The target is the PhnA protein from Bifidobacterium.

Target sequence: MGECRSCGAEVNRTYVADRLLDRLAKSEKKGTPKQMSDQCAKAGIRLPAATIRTWIHQKRLTPDPHGYVTLRDIVPLLRDRAR

Starting minibinder: SLSSVFSPAFNRVVAAVRSTERVVARRLGGEARRRARRSILIVAVSGIAEGDVAKAVREVRRFAQ

Predicted complex (target, then binder):
């Protein structure tokens, strides 16, 4: 073992969660803020549609011409929020 | 705030993946281990994306059997 016993356990779970989020982002899921919020909820990720709309207002997230946001663009914001 | 982003269901899948990867690391090495770890993440994400945590956990744990 080359890992801190208690620190290693927590770091390993964070690393697994990051890998899962990265793979989810590759799914190319997109939708309106409500659709995306519902998709995240199915995945066990709490992300209210109002939060997504706030990110759009703040210019941290740019919807496409149809009003759709992508999970790829949302994942970095989720990481910041979970931190 | 802190854990408000991830539900207990998501965290159960994370725990199952971590536990299963530890078993795989003891049993396999080299390319076989890398393939198994990739497959574990694929089945985990598939169940999560379907909103079926129990399926995700079951499919992940099969790699530890």
């Amino acid at each position: 073992m080359g890992e801190c016993r208690s620190c290693g356990a927590e770091v390993n779970r964070t690393y697994v969660a990051d890998r899962l989020l990265d793979r989810l982002a590759k799914s190319e899921k997109k939708g309106t803020p409500k659709q995306m919020s519902d998709q995240c909820a199915k995945a066990g990720i709490r992300l209210p549609a109002a939060t997504i709309r706030t990110w759009i207002h703040q210019k941290r997230l740019t919807p496409d011409p149809h009003g759709y946001v992508t999970l790829r663009d949302i994942v970095p914001l989720l990481r910041d929020r979970a931190r | 705030s802190l854990s408000s982003v991830f539900s207990p269901a998501f965290n159960r899948v994370v725990a199952a993946v971590r536990s299963t990867e530890r078993v795989v690391a003891r049993r396999l090495g080299g390319e076989a281990r890398r393939r198994a770890r990739r497959s574990i993440l694929i089945v985990a994400v598939s169940g999560i994306a379907e909103g079926d945590v129990a399926k995700a956990v079951r499919e992940v744990r099969r790699f530890a059997q």

All structures and outcomes here are computed predictions, not laboratory measurements.

## Trial 1

Problem: What do the binder edits V45E and G51E do to the starting design?

Solution: Predicted affinity is far lower, and no reliable pose emerges. In helix 2, binder Val45 rests against target Leu20 and Arg23, while the loop's Gly51 only grazes target Lys42. A charge beside that leucine may be costly, though neither edit is tested alone.

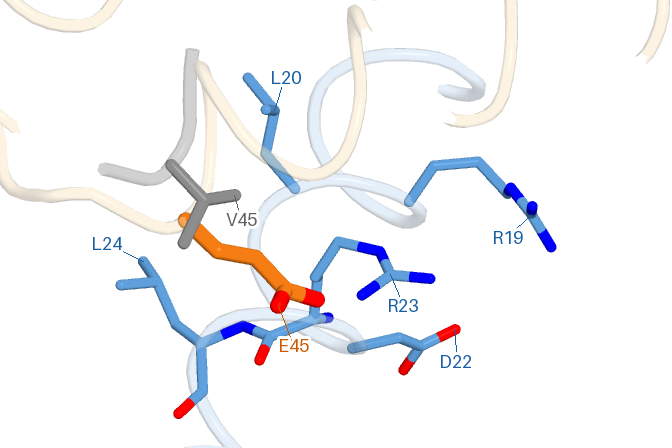
V45E overlaid on the earlier pose, with the old side chain gray, the new one orange and target Leu20, Arg23 and Leu24 blue. In every panel, a dashed line is a polar contact in that particular model; the text follows the consensus of the predictions, so the two can differ.

## Trial 2

Problem: How does the starting design respond to the loop edits S4W and S7L?

Solution: They are expected to reduce affinity. Binder Trp4 reaches target Arg81. Binder Leu7 keeps the backbone hydrogen bond to target Gly44 but lacks the hydroxyl through which serine also bonds there, a plausible cost.

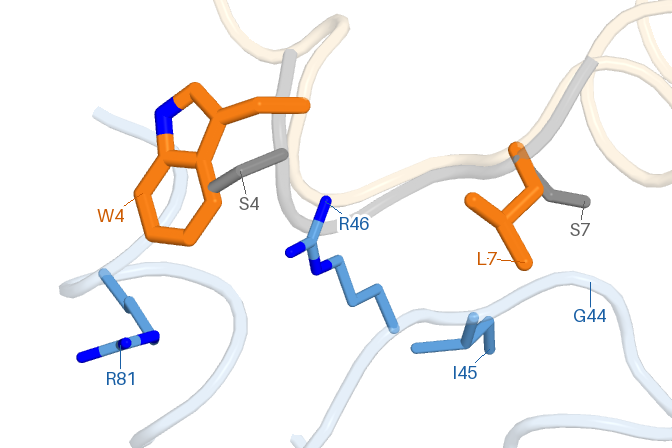
S7L and S4W with target Gly44, Arg46 and Arg81.

## Trial 3

Problem: What follows from I48L and A49W in helix 2?

Solution: Predicted affinity is higher, and this variant becomes the current lead. Binder Leu48 keeps target Ala43 but leaves Leu20. Where alanine only skims target Leu24, binder Trp49 covers target Leu24, Lys29, Gln39, Ala43 and Leu71. The added burial may help, but either edit could be responsible.

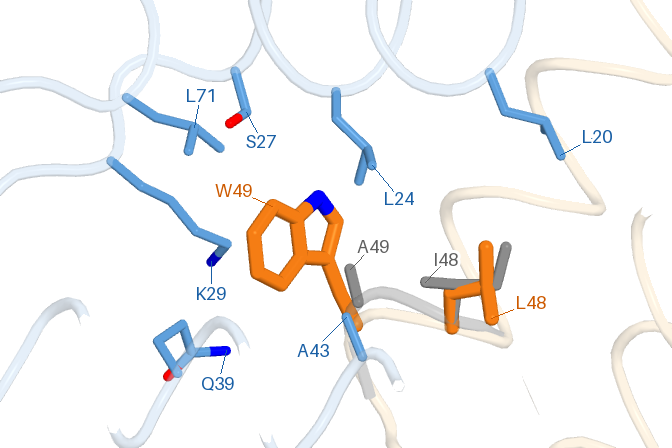
A49W and I48L with target Leu20, Leu24, Ala43 and Leu71.

## Trial 4

Problem: How does the current lead fare with F10H and L41D?

Solution: Predicted affinity drops sharply, with no dependable pose. In the lead, Phe10 of helix 1 lies against target Ala17, Leu20, Gly44 and Ile45, and Leu41 of helix 2 against target Arg19 and Leu20. Polar replacements probably suit this largely nonpolar surface poorly.

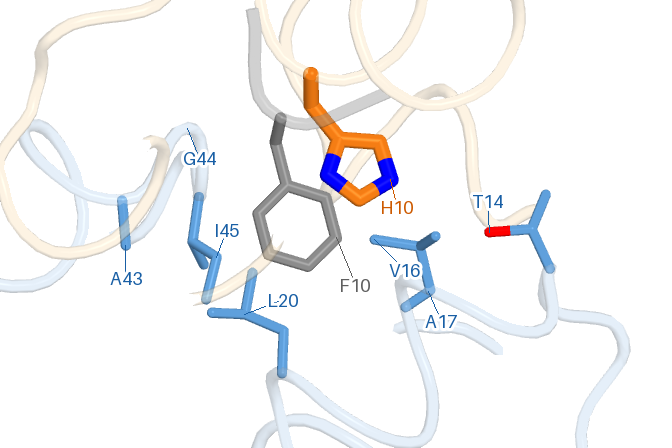
F10H with target Ala17, Leu20 and Ile45.

## Trial 5

Problem: What is the effect of S7V with R18K in helix 1?

Solution: The pair is expected to reduce affinity greatly. Binder Val7 cannot make serine's side-chain hydrogen bond to target Gly44, and binder Lys18 loses arginine's bond to the backbone of target Val11. The pose also shifts, so the cause may be shared.

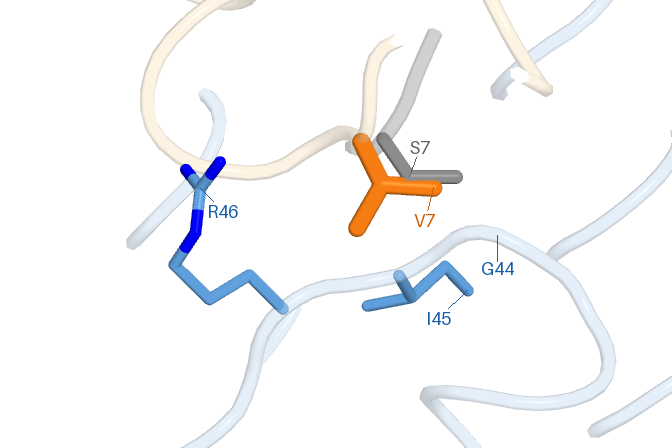
S7V with target Gly44, Ile45 and Arg46.

## Trial 6

Problem: What happens with F6Y in the loop and R37W in helix 2?

Solution: Predicted affinity is much lower. Binder Trp37 meets target Asn12 and Tyr15, but the binder moves, and its Tyr6 loses phenylalanine's contacts with target Leu21, Ile45 and Ala82. That hydrophobic site may tolerate a hydroxyl poorly.

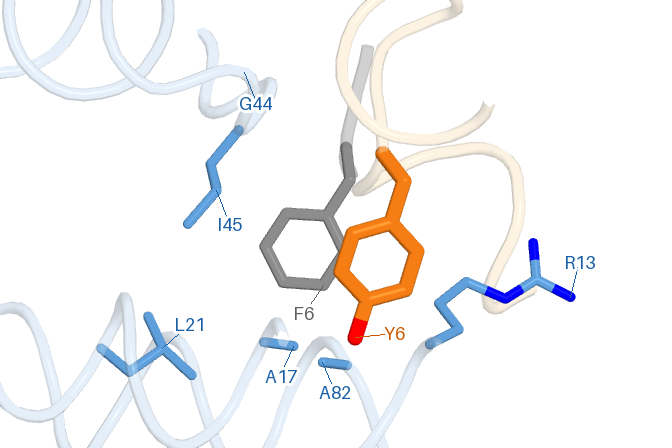
F6Y with target Ala17, Leu21, Ile45 and Ala82.

## Trial 7

Problem: How do V14L and W49N affect the current lead?

Solution: They are expected to reduce affinity severely, and the pose is uncertain. In helix 1, binder Val14 fits against target Arg13, Val16 and Ala17, where leucine may be too long. Asparagine also puts a polar group in place of the ring near target Leu24.

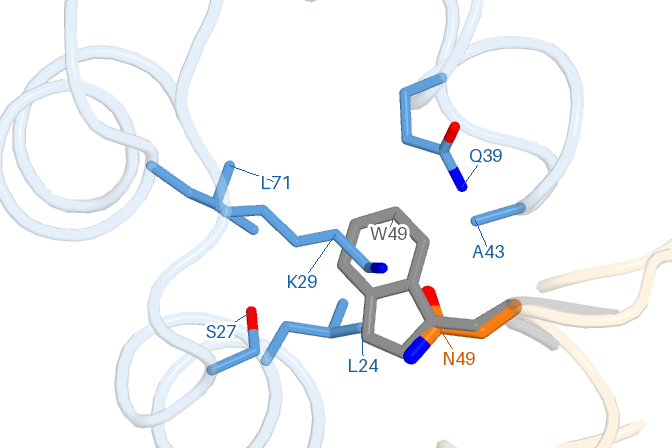
W49N overlaid on the earlier pose, with target Leu24, Gln39 and Ala43.

## Trial 8

Problem: What comes of L2V in the loop and R38M in helix 2?

Solution: Predicted affinity falls a long way. Before and after, binder positions 2 and 38 merely brush target Ala82 and Arg23, respectively. The contacts do not explain this result.

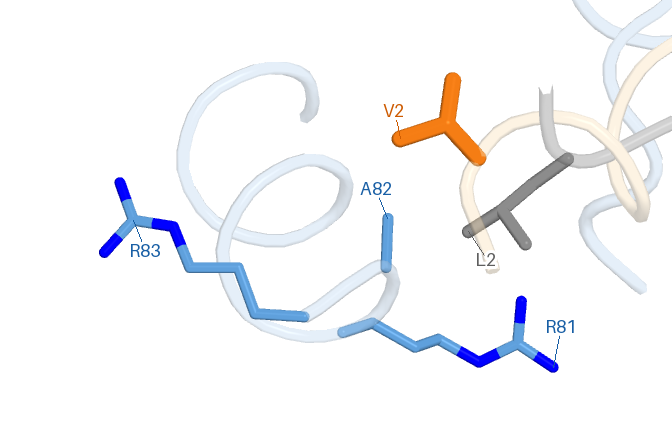
L2V with target Arg81, Ala82 and Arg83.

## Trial 9

Problem: Which way do the loop edits S4L and G51W move the prediction?

Solution: Predicted affinity is far lower. Both positions stay at the fringe of the interface, yet the binder repositions: its Phe10 leaves target Ile45 and its Val14 leaves target Ala17. Any effect seems indirect.

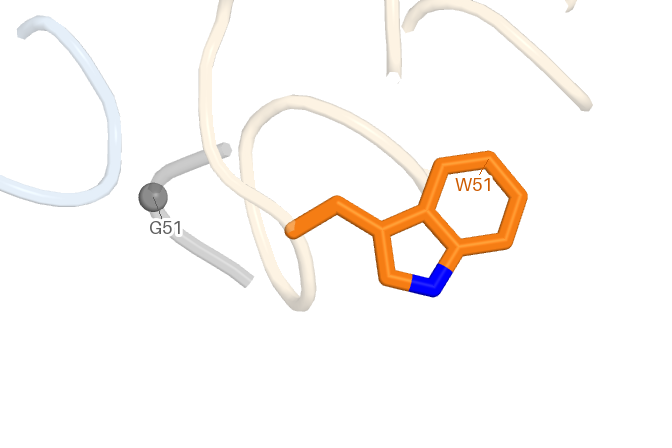
G51W, with the old binder overlaid on the new pose.

## Trial 10

Problem: What do S7N and L48W do together?

Solution: A large reduction in affinity is expected. Binder Trp48 adds contact with target Leu24, but binder Asn7 loses the side-chain bond to target Gly44, and binder Phe10 parts from target Gly44 and Ile45. These losses may outweigh the new packing.

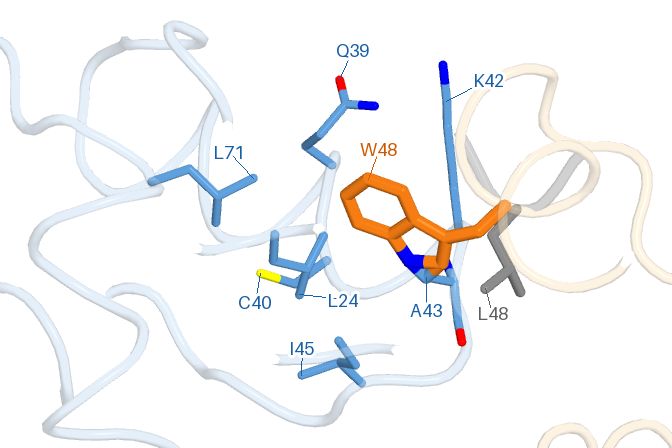
L48W with target Leu24, Ala43 and Ile45.

## Trial 11

Problem: How does N11E in helix 1 combine with L48F?

Solution: Predicted affinity is much lower. Binder Glu11 forms a salt bridge with target Arg13, and binder Phe48 spreads over target Leu20, Ala43 and Gly44. However, the pose changes, separating binder Phe6 from target Leu21 and binder Phe10 from target Ile45, perhaps a poor exchange.

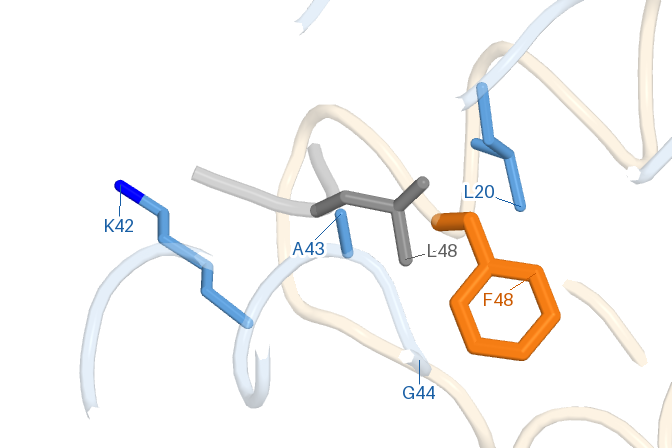
L48F with target Leu20, Ala43 and Gly44.

## Trial 12

Problem: What if L48F comes with L41D?

Solution: This pairing is expected to reduce affinity markedly. Binder Asp41 makes a salt bridge with target Arg19, and binder Phe48 reaches target Leu20 and Leu24. Meanwhile binder Phe10 loses target Leu20 and binder Trp49 loses target Ala43, suggesting that the new ring competes with its neighbours.

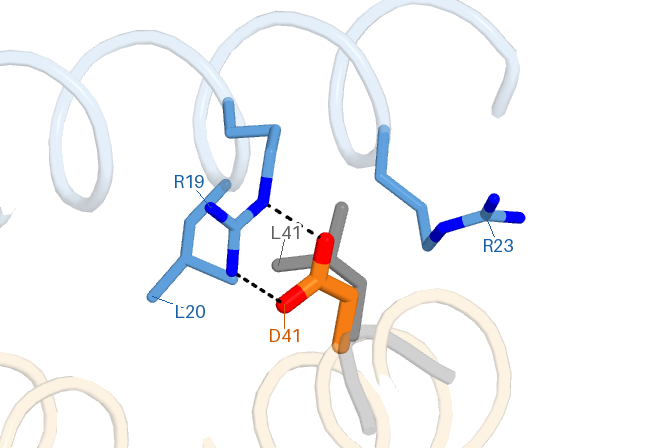
L41D with target Arg19, Leu20 and Arg23.

## Trial 13

Problem: What results from V5E in the loop together with V45A?

Solution: Predicted affinity is lower. Binder Glu5 keeps the backbone bond to target Arg46 and gains a salt bridge with target Arg81, but gives up Ala82. The smaller binder Ala45 no longer reaches target Leu24. Lost nonpolar packing may cost more than the charge pair returns.

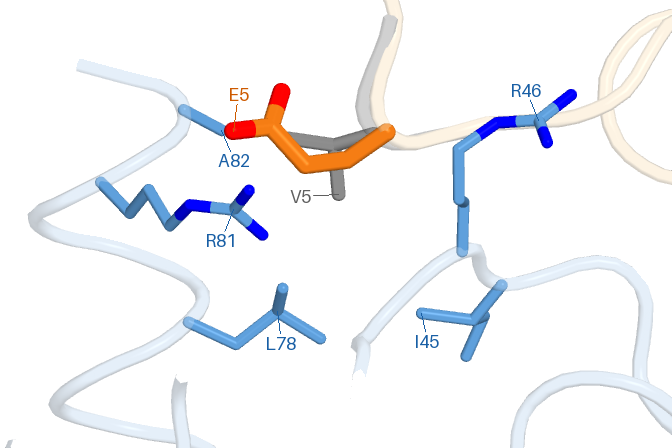
V5E with target Arg46, Arg81 and Ala82.

## Trial 14

Problem: How does the current lead respond to L2S plus V17M in helix 1?

Solution: Predicted affinity declines steeply. Binder position 2 remains peripheral, while binder Met17 extends to target Val11 as well as Val16. The longer side chain may drive the accompanying shift, which takes binder Phe6 off target Leu21 and Ile45.

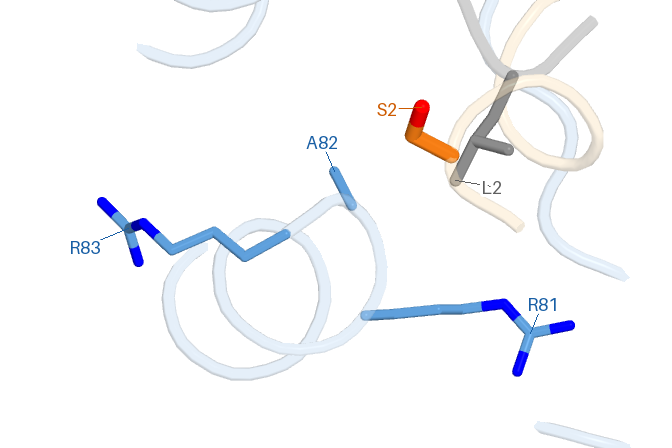
L2S with target Arg81, Ala82 and Arg83.

## Trial 15

Problem: What is the effect of R18S and W49A?

Solution: They are expected to enhance affinity, and this variant becomes the current lead, retaining Leu48. Binder Ser18 hydrogen-bonds to target Asn12, replacing arginine's bond to target Val11. Binder Ala49 trades tryptophan's broad footprint for target Arg23. The binder resettles, bringing its Val14 and Glu21 to target Asn12 and its Phe10 to target Val16. Smaller side chains may permit this fit, though their separate contributions are unknown.

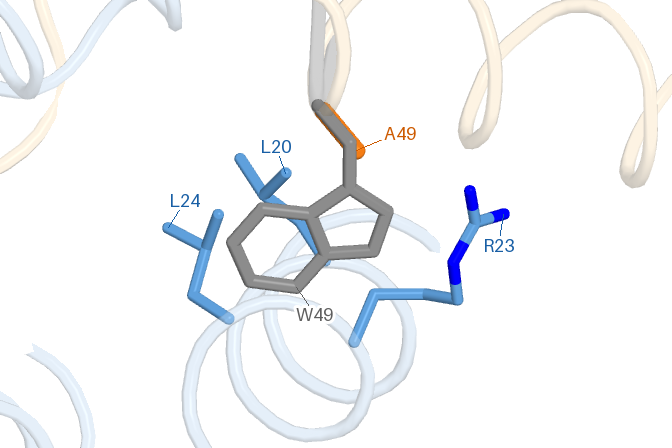
W49A, with the old binder overlaid on the new pose beside target Leu20, Arg23 and Leu24.

## Trial 16

Problem: What do S7L and V17S do to this lead?

Solution: Predicted affinity is far lower. Binder position 17 hardly meets target Asn12 in either form. Binder Leu7 touches more surface but forfeits the hydroxyl bond to target Gly44, and binder Phe6 loses target Leu21. Extra bulk seems a poor substitute for that bond.

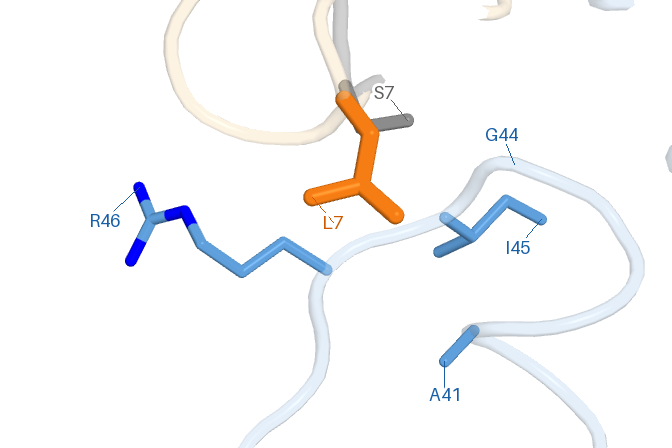
S7L with target Ala41, Gly44, Ile45 and Arg46.

## Trial 17

Problem: How do L2V and L48F fare?

Solution: They are expected to reduce affinity substantially. In this lead, binder Leu2 touches target Arg13 and shares a backbone bond with target Ala82; valine keeps neither. Binder Phe48 adds target Leu24 and Ala43, but the pose shifts and binder Phe10 leaves target Val16 and Leu20, possibly through crowding.

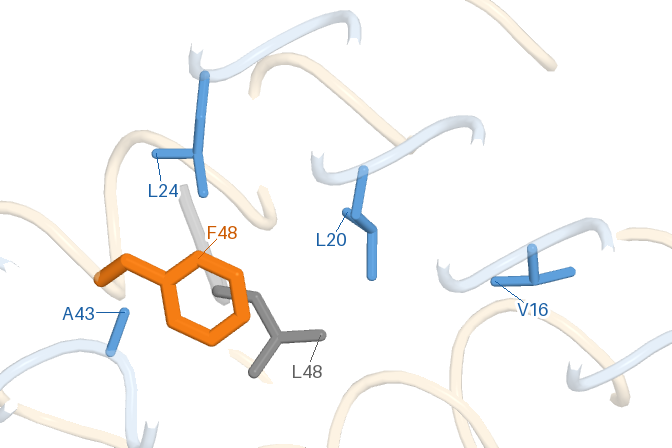
L48F with target Val16, Leu20, Leu24 and Ala43.

## Trial 18

Problem: What happens with the adjacent edits F6Q and S7T?

Solution: Predicted affinity is lower. Binder Thr7 preserves serine's hydrogen bonds to target Gly44, whereas binder Gln6 loses the ring's packing against target Ala17, Leu21 and Ile45. The missing ring is the likelier cause.

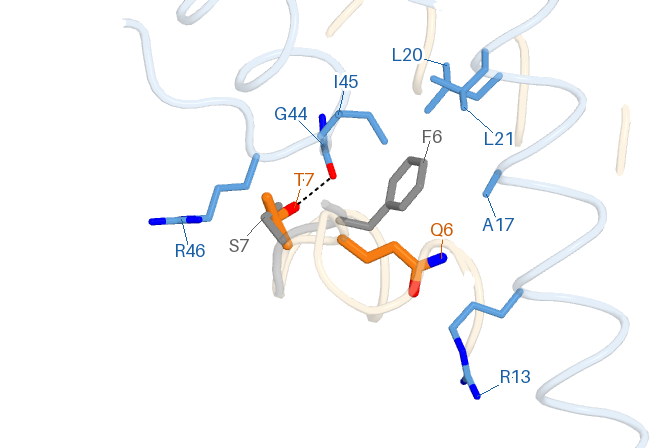
F6Q and S7T with target Ala17, Leu21, Gly44 and Ile45.

## Trial 19

Problem: What follows from V5W and V45W?

Solution: Predicted affinity is much lower. Binder Trp5 keeps its backbone bond and reaches target Leu47, Thr51 and Leu78. Binder position 45 moves from target Val16 and Arg19 to Arg23, Leu24 and Ala43. The large rings may force the new pose, in which binder Phe10 loses target Val16 and binder Val14 loses target Asn12.

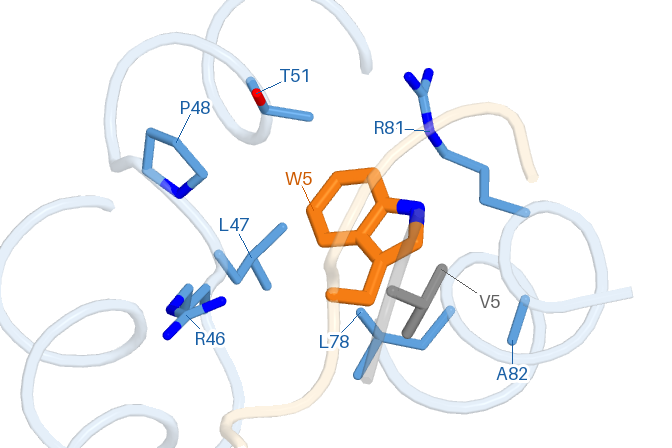
V5W with target Arg46, Leu47, Thr51, Leu78 and Arg81.

## What the target wants

The best design overall comes from trial 15: SLSSVFSPAFNRVVAAVSSTERVVARRLGGEARRRARRSILIVAVSGLAEGDVAKAVREVRRFAQ

It differs from the start only by R18S and I48L, and its predicted affinity is far higher, with a confidently modelled interface.

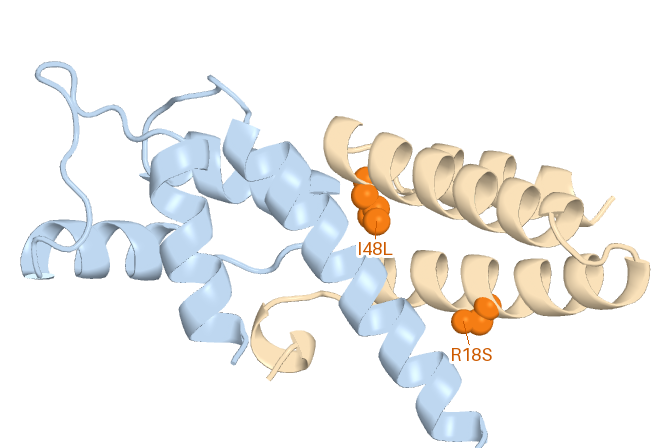
The final complex, with the target pale blue, the binder pale orange and side chains that differ from the start as orange spheres.

The predictions favor a hydrophobic centre, with binder Phe6 against target Ala17, Leu21 and Ile45, and binder Phe10 against target Val16, Ala17, Leu20 and Gly44. Alongside, the binder's loop pairs its backbone at Leu2, Val5 and Ser7 with target Ala82, Arg46 and Gly44, respectively. A small hydroxyl side chain at position 7 adds a further bond.

On the helices, they favor modest aliphatic side chains: binder Val14 and Val45 by target Val16, binder Leu41 on target Tyr15, binder Leu48 on target Leu20, and binder Ala49 by target Arg23. Polar groups suit the edge, where binder Ser18, Glu21 and Arg37 hydrogen-bond to target Asn12.

Because edits come in pairs, single-position preferences remain inferences. The predictions disfavor polar replacements at binder positions 6 and 10, acids at 41 and 45, aromatic rings at 5, 45 and 48, and loss of the hydroxyl at 7. A new salt bridge or a wider footprint does not by itself ensure higher predicted affinity.